A histidine on one helix of the target, flanked by small nonpolar residues and close to a cluster of glutamates, marked the middle of this binding site. The target was a putative catalytic core domain of a MazG NTP pyrophosphohydrolase from Cyanophyceae, and the binder was a 63-residue minibinder.

Target sequence: MDISDHTSFIKSSTLQTLIAELGEECQTVIQLLDKIKTGNSLSDSKKLDILAELLAVIIHLQTHCGEDLQTLIAEELEQLPDTELSD

Starting binder: NEEKLSLEEKKERLEEVVEKYTARLSAYREEAKDLDEEEREKLYRIYSASMELLAERAKAVVQ

Structure prediction before any mutation:
Amino acid sequence: MDISDHTSFIKSSTLQTLIAELGEECQTVIQLLDKIKTGNSLSDSKKLDILAELLAVIIHLQTHCGEDLQTLIAEELEQLPDTELSD
Amino acid sequence: NEEKLSLEEKKERLEEVVEKYTARLSAYREEAKDLDEEEREKLYRIYSASMELLAERAKAVVQ
């Protein structure tokens, strides 16, 4: 009786790494959206800065959420014990 | 001349963002030496794709 308890929620180290980076990028998006919500009086130059950063992070999220991440998540789903899910 | 500053400002700012993400890829290559090959390859693919798509989008904004 050893020891699936030492297995993290996610078994793939690659998926763990991708999820950690995804989390950091999501925090960046939230901060940029907050700047937009509170920035109606900002100069056009400052608005340009915020929108340029938002464009870059959204594009990075797009590529981060592509086939590699989706495949790794699906593989983790397949590895869950199937006595409950297969029925 | 001086009245096209906002178009040049858009181009300059977007180029700076592209350079920022290029620098992140270079730093990742150094940090990724200890990752296994699958992990390195997927992260490289993600960053390279984002740099290419960002460059394409930046061109569209300033044309």
């Amino acid at each position: 009786m050893d020891i699936s308890d030492h297995t993290s929620f996610i078994k793939s180290s690659t998926l763990q790494t991708l999820i950690a980076e995804l989390g950091e990028e999501c925090q960046t998006v939230i901060q940029l959206l907050d700047k937009i919500k509170t920035g109606n009086s900002l100069s056009d130059s400052k608005k340009l800065d915020i929108l340029a950063e938002l464009l870059a992070v959204i594009i990075h999220l797009q590529t981060h959420c592509g086939e590699d991440l989706q495949t790794l998540i699906a593989e983790e789903l397949e590895q869950l014990p199937d006595t409950e899910l297969s029925d | 001349n001086e009245e096209k500053l906002s178009l040049e400002e858009k181009k300059e700012r977007l180029e700076e963002v592209v350079e920022k993400y290029t620098a992140r890829l270079s730093a990742y290559r150094e940090e990724a030496k200890d990752l296994d090959e699958e992990e390195r390859e997927k992260l490289y693919r993600i960053y390279s794709a984002s740099m290419e798509l960002l460059a394409e989008r930046a061109k569209a904004v300033v044309q």

The binder laid two helices across the site, with its Y21, Y47 and S50 around that histidine, target H60. Each mutant was built on the baseline, the best design up to that point. All structures and binding effects came from evaluating computer models, and none was measured.

## Mutant 1: E9F/L53R

With E9F/L53R, binding would probably be compromised. Binder E9 had hydrogen-bonded to target S45, which phenylalanine cannot do, and L53 had rested on target I59, a nonpolar partner for a now charged residue. No reliable pose emerged, so neither mutation could be singled out.

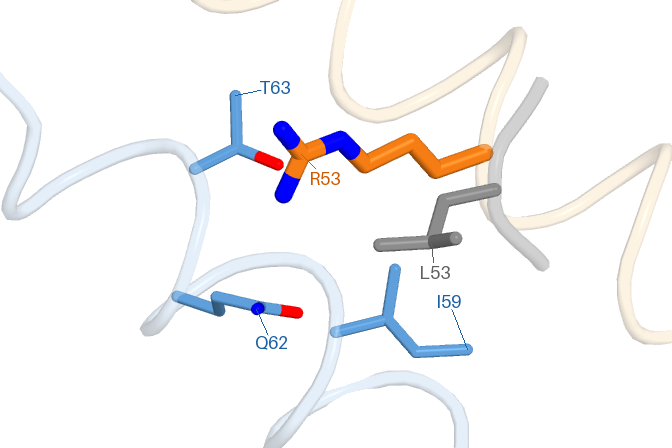
L53R near target I59, Q62 and T63, with the old side chain gray, the new one orange and target residues blue. In every panel, a dashed line is a polar contact in that particular model; the text counts only contacts that most of the models share.

## Mutant 2: D36K/E39F/L53M

The model suggested that D36K/E39F/L53M loosened binding. Binder D36 lay in a loop without a lasting contact, while E39 touched target T14 and L53 touched target I59. The placement became uncertain, leaving the cause open.

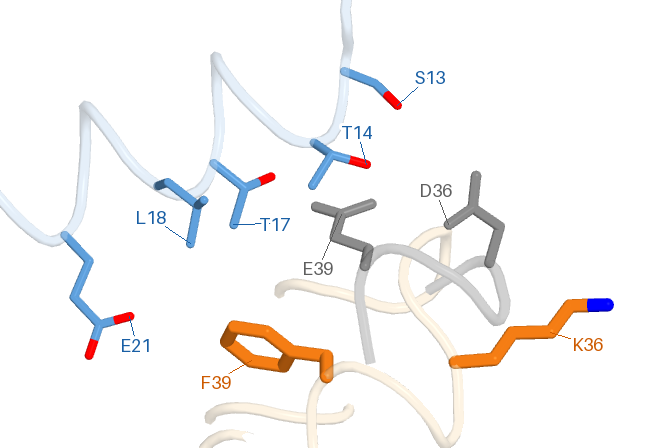
E39F and D36K, overlaid on the baseline pose, with target S13, T14 and T17.

## Mutant 3: K10R/R13E/E39H

Once K10R/R13E/E39H was introduced, the design became a weaker predicted binder. Binder K10 and R13 had leaned on target L48, and E39 on target T14. R13 also formed a salt bridge with target D49, so glutamate there might have been repelled, though no dependable pose showed this.

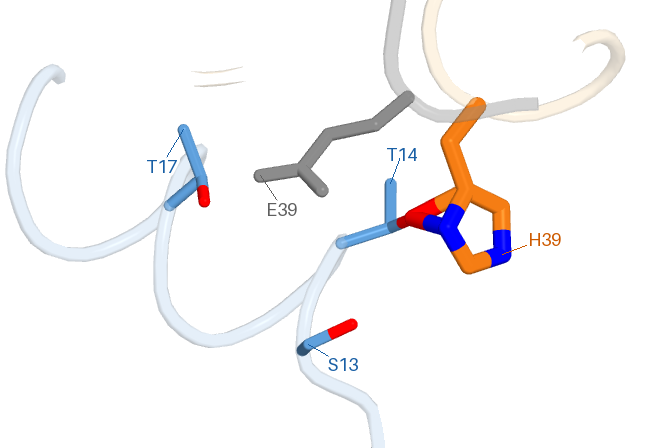
E39H beside target S13, T14 and T17.

## Mutant 4: V17I/Y21A/S50G

Carrying V17I/Y21A/S50G, the binder was expected to bind worse than the baseline. Binder V17 had covered target A52, Y21 had covered target A56 and H60, and S50 had hydrogen-bonded to H60. The model could not place this mutant, perhaps because two of the histidine's partners were stripped back together.

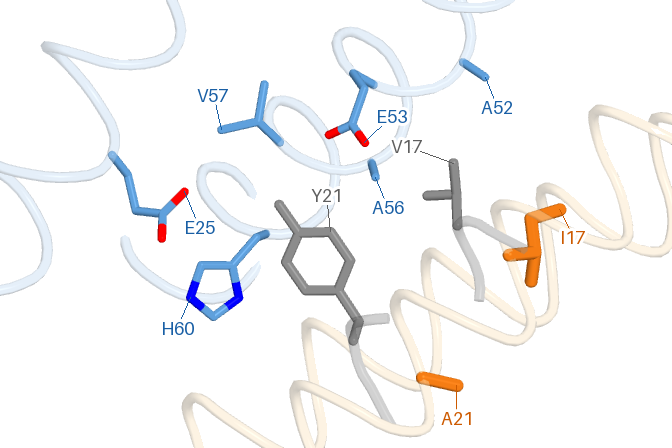
V17I and Y21A, overlaid on the baseline pose, with target A52, A56 and H60.

## Mutant 5: K42F/I46R/Y47L

K42F/I46R/Y47L would probably impair binding. On the binder's second helix, K42 had touched target T14 and D68, I46 had lain against target T63 and H64, and Y47 had hydrogen-bonded to target E21. Leucine lacks the hydroxyl for that bond, but without a trustworthy pose this was only one possible cause.

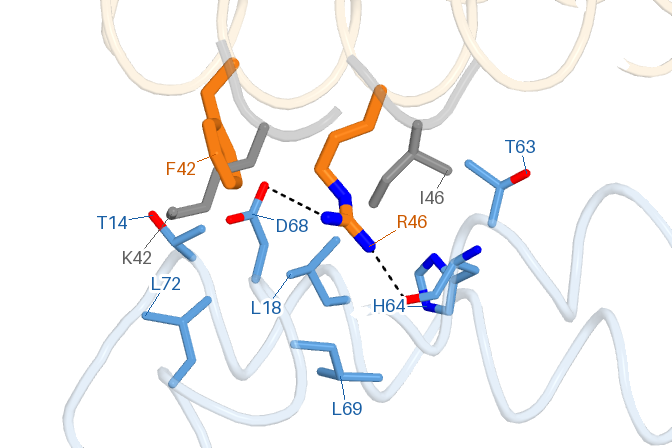
I46R and K42F near target T14, T63, H64 and D68.

## Mutant 6: L14N/R24F/L54Y

Modeling indicated that L14N/R24F/L54Y weakened binding, and gave no settled pose. Binder L14 and L54 had covered the nonpolar strip of target A52, L55, A56 and I59, which asparagine and tyrosine might suit less well. Binder R24 also gave up the charge that had paired with target E21 and E25.

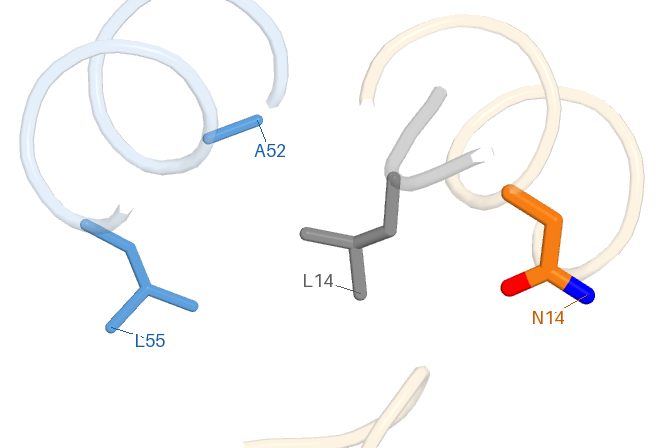
L14N, overlaid on the baseline pose, with target A52 and L55.

## Mutant 7: R13Q/E38W/L53A

With R13Q/E38W/L53A in place, predicted affinity fell. Binder R13 had paired with target D49, L53 had reached target I59, and E38 had no regular partner. The complex was too uncertain to show which change mattered.

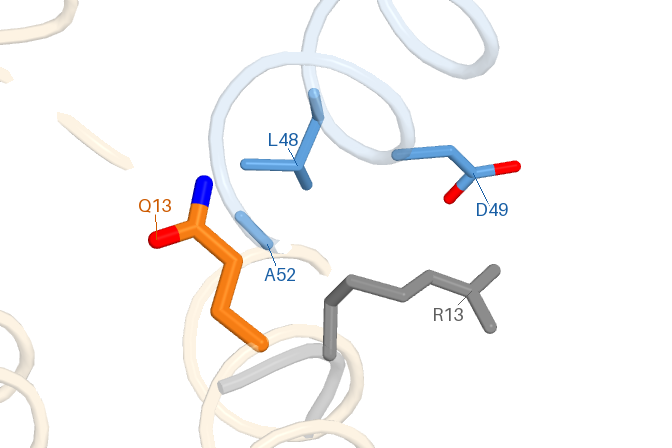
R13Q, overlaid on the baseline pose, with target L48, D49 and A52.

## Mutant 8: R13W/Y21W/Y47Q

The binder carrying R13W/Y21W/Y47Q was predicted to bind less well than the baseline. Bulky rings replaced binder R13, beside target L48, and Y21, over target A56 and H60, while Y47 lost its ring next to target E21. Poor fit was plausible, but no convincing pose confirmed it.

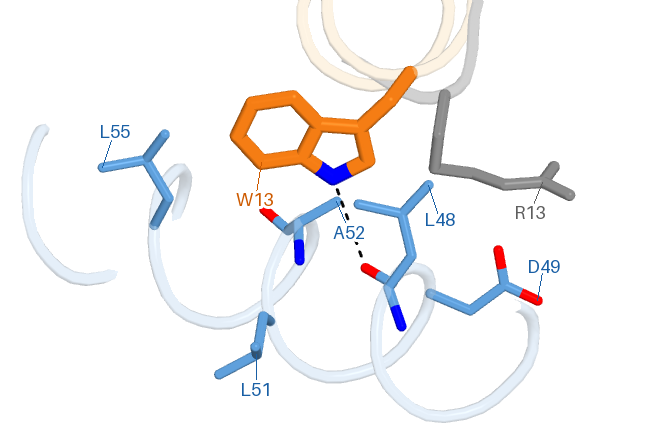
R13W near target L48, D49 and A52.

## Mutant 9: E9R/K42R/L54M

If E9R/K42R/L54M were made, binding would probably suffer. Binder E9, by target S45, reversed its charge, whereas K42, by target D68, stayed positive and L54, on the nonpolar strip, stayed hydrophobic. The pose was again unreliable, and the old contacts offered no clear explanation.

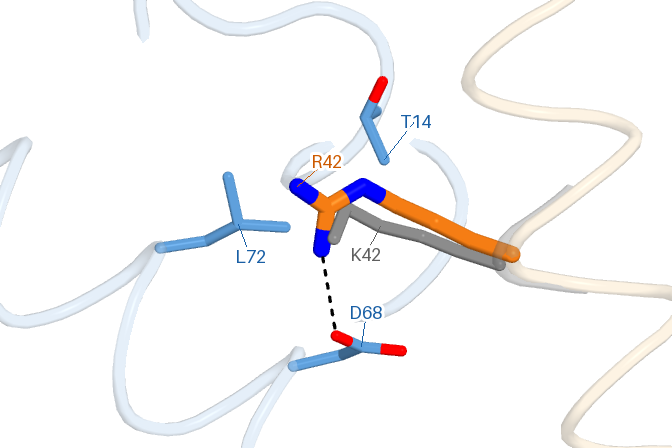
K42R near target T14, D68 and L72.

## Mutant 10: V17D/K42S/L53N

The calculations suggested that V17D/K42S/L53N loosened binding, with no clear placement. Binder V17 and L53 had met target A52 and I59, and K42 had reached target D68. Polar groups on nonpolar surfaces shed water without gaining partners, which may have contributed.

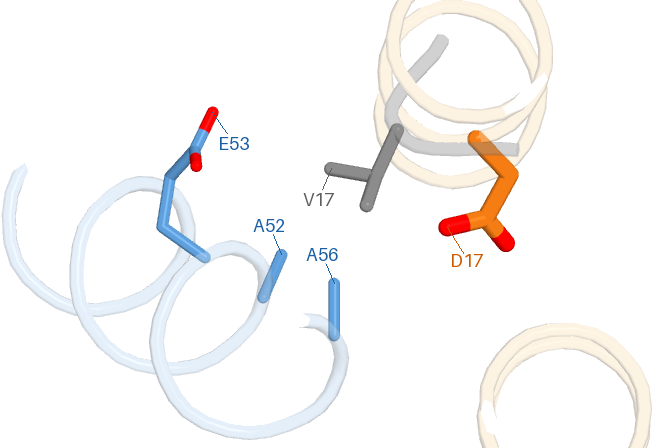
V17D, overlaid on the baseline pose, with target A52, E53 and A56.

## Mutant 11: L5F/Y28R

Once L5F/Y28R was introduced, the design became a far tighter predicted binder and the new baseline. Neither position had held a steady contact before. Now F5, in the binder's N-terminal loop, lay against target S45 and L48, and R28, on the first helix, formed salt bridges with target E21, E24 and E25.

Arginine's long reach and spread-out charge suit such an acidic cluster. The pair probably anchored opposite ends of the interface, although their shares could not be separated. Elsewhere, binder R13 and Y21 gained hydrogen bonds to target S45 and E53, while Y47 and S50 loosened their hold on target H60.

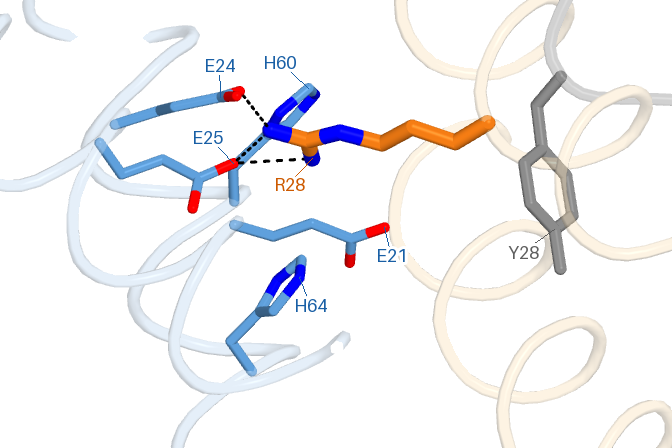
Y28R beside target E21, E24 and E25.

## Mutant 12: R13E/R28N

Carrying R13E/R28N, the binder was expected to bind far worse than the baseline. Binder R13 had engaged target S45, L48 and D49, and R28 the glutamate cluster. Removing two positive charges and adding a negative one against an acidic surface could explain why no firm pose remained.

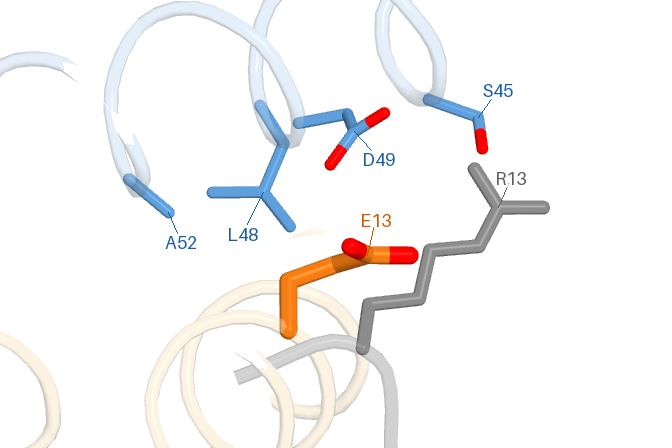
R13E near target S45, L48 and D49.

## Mutant 13: E3K/R24T/S50D

E3K/R24T/S50D would probably compromise binding severely. Binder position 3 stayed out of contact, and R24, which had only grazed target E24, E25 and T28, lost that reach as threonine. Binder D50 traded serine's hydrogen bond with target T63 for one with H60, and two neighboring contacts disappeared. These modest shifts hardly explained so large a drop, though the charge lost near the glutamates may have mattered.

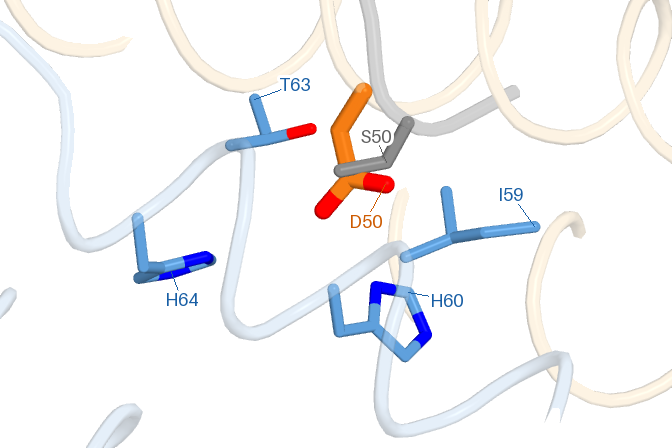
S50D near target H60, T63 and H64.

## Mutant 14: V17A/Y21E/S50Q

The modeled complex suggested that V17A/Y21E/S50Q tightened binding, and it became the baseline. Binder A17 only brushed target A52, where valine had packed. Binder E21 lost tyrosine's hydrogen bond to target E53 but made one to H60, while still lying on target A56 and V57. The longer Q50 rested on target T63 and hydrogen-bonded to H64.

Polar partners for both histidines may have outweighed the like charge now close to target E25, but no mutation was tested alone.

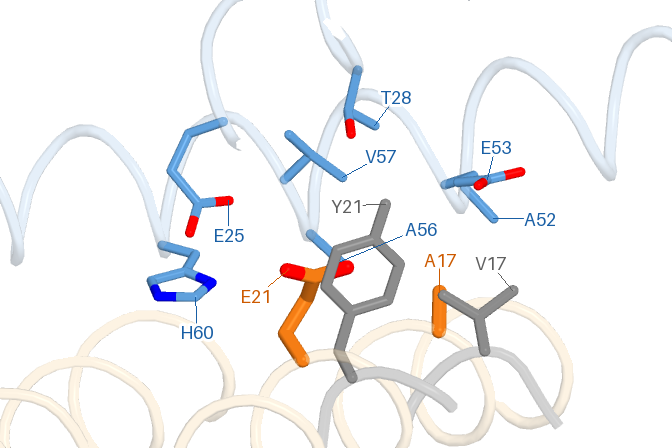
Y21E and V17A near target E25, A52, A56 and H60.

## Mutant 15: D34G/A58P

With D34G/A58P, the design was predicted to bind neither more tightly nor more weakly, so the baseline stood. Binder loop position 34 remained out of contact, and P58 settled onto target I59, which alanine had scarcely reached. Binder L43 regained contact with target L18 while Q50 lost its bond to target H64, changes that may have canceled.

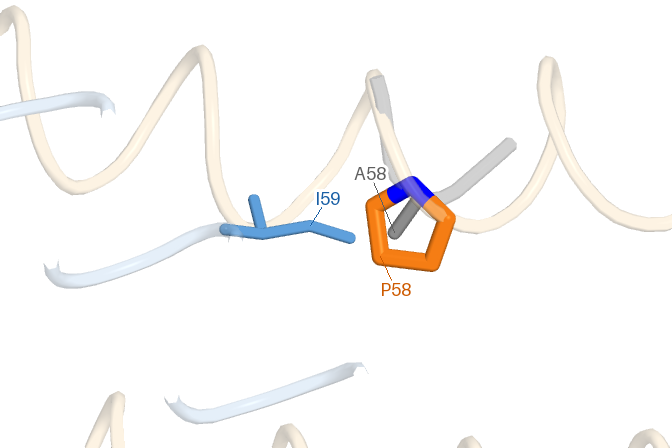
A58P beside target I59.

## Mutant 16: R13E/R28Y/E39V

Carrying R13E/R28Y/E39V, the binder was predicted to bind far worse than the baseline and had no reliable pose. The mutations removed the groups behind binder R13's salt bridge to target D49, R28's to target E24 and E25, and E39's hydrogen bond to target S13. As in mutant 12, both arginines changed together, so blame could not be divided.

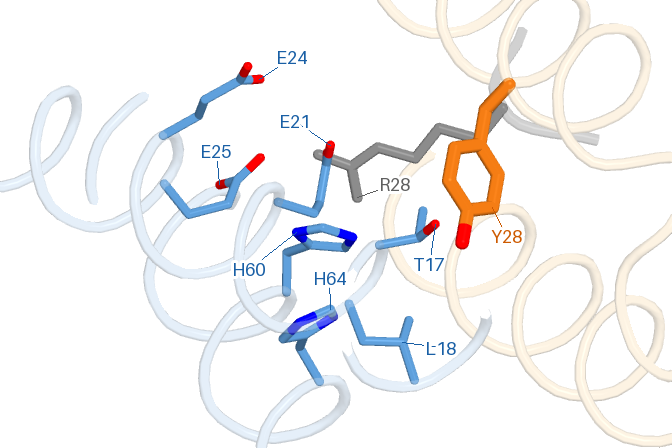
R28Y near target E21, E24 and E25.

## Mutant 17: E3S/R13A

E3S/R13A would probably leave binding about the same, and it was not kept. Binder position 3 still touched nothing, while A13 stayed against target L48 without the salt bridge to D49. That bridge therefore looked dispensable here, suggesting that mutants 12 and 16 had suffered from charge reversal, the loss of R28, or both.

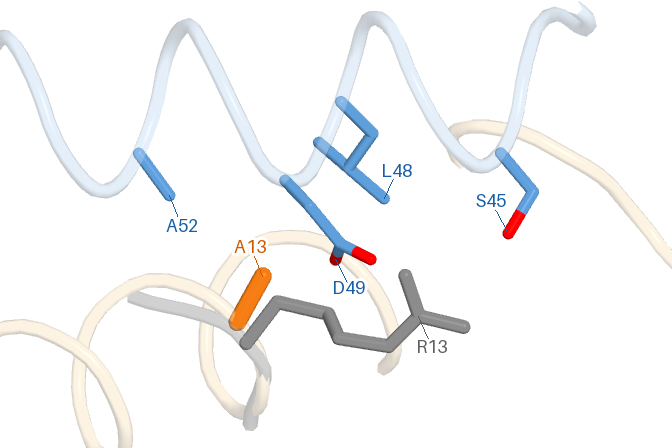
R13A near target L48 and D49.

## Mutant 18: N1S/L25V/A58P

The model suggested that N1S/L25V/A58P tightened binding, and the mutations were kept. Binder position 1 made no contact, V25 lay on target H60 as leucine had, and P58 again met target I59. Binder A17 and L43 gained target E53 and L18, while Q50 and L54 lost their links to target H64 and I59. Since A58P had appeared in a neutral mutant, the compact valine may have helped, but the contacts did not settle this.

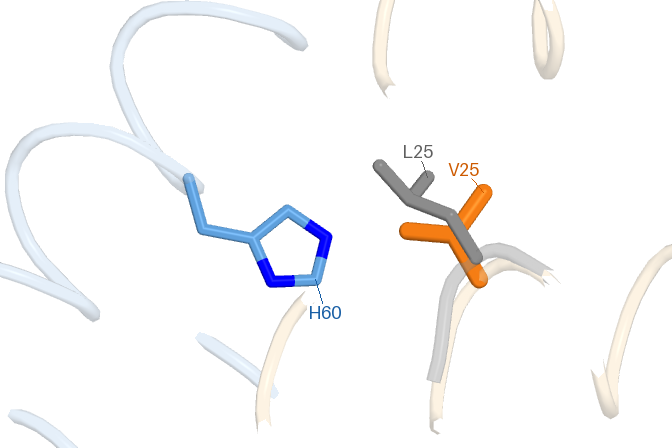
L25V beside target H60.

## What the predictions favor

Mutant 18 was the best design overall, with a confidently modeled interface and far stronger predicted binding than the start. It carried N1S/L5F/V17A/Y21E/L25V/Y28R/S50Q/A58P.

Final binder: SEEKFSLEEKKERLEEAVEKETARVSARREEAKDLDEEEREKLYRIYSAQMELLAERPKAVVQ

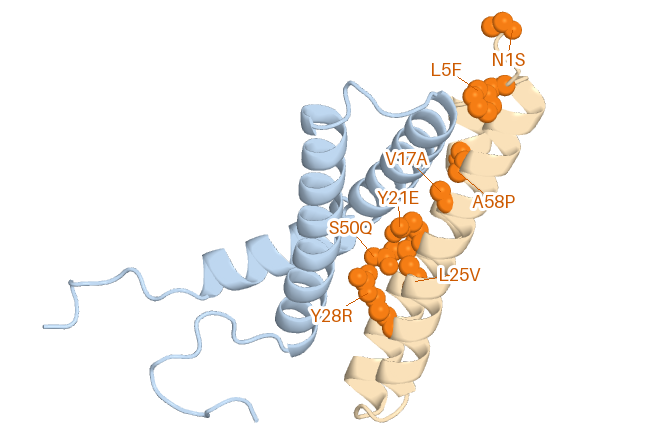
The final complex, with the target pale blue, the binder pale orange and side chains that differ from the start as orange spheres.

The predictions favored an aromatic residue at binder position 5 against target L48, together with arginines at 28 and 24 facing target E24 and E25. Around target H60, they favored a hydrogen-bonding side chain at binder 21 and a compact nonpolar one at 25, alongside a small residue at 17 and glutamine at 50. The binder's hydrophobic L14, V18, P58 and V61 covered the strip of target L55, A56 and I59, and its Y47 hydrogen-bonded to target E21.

Binder position 13 tolerated alanine, but every mutant with glutamate there fared worse. The models also argued against removing positive charge near the glutamate cluster or putting polar groups on the nonpolar strip, though each warning rested on mutations made in combination.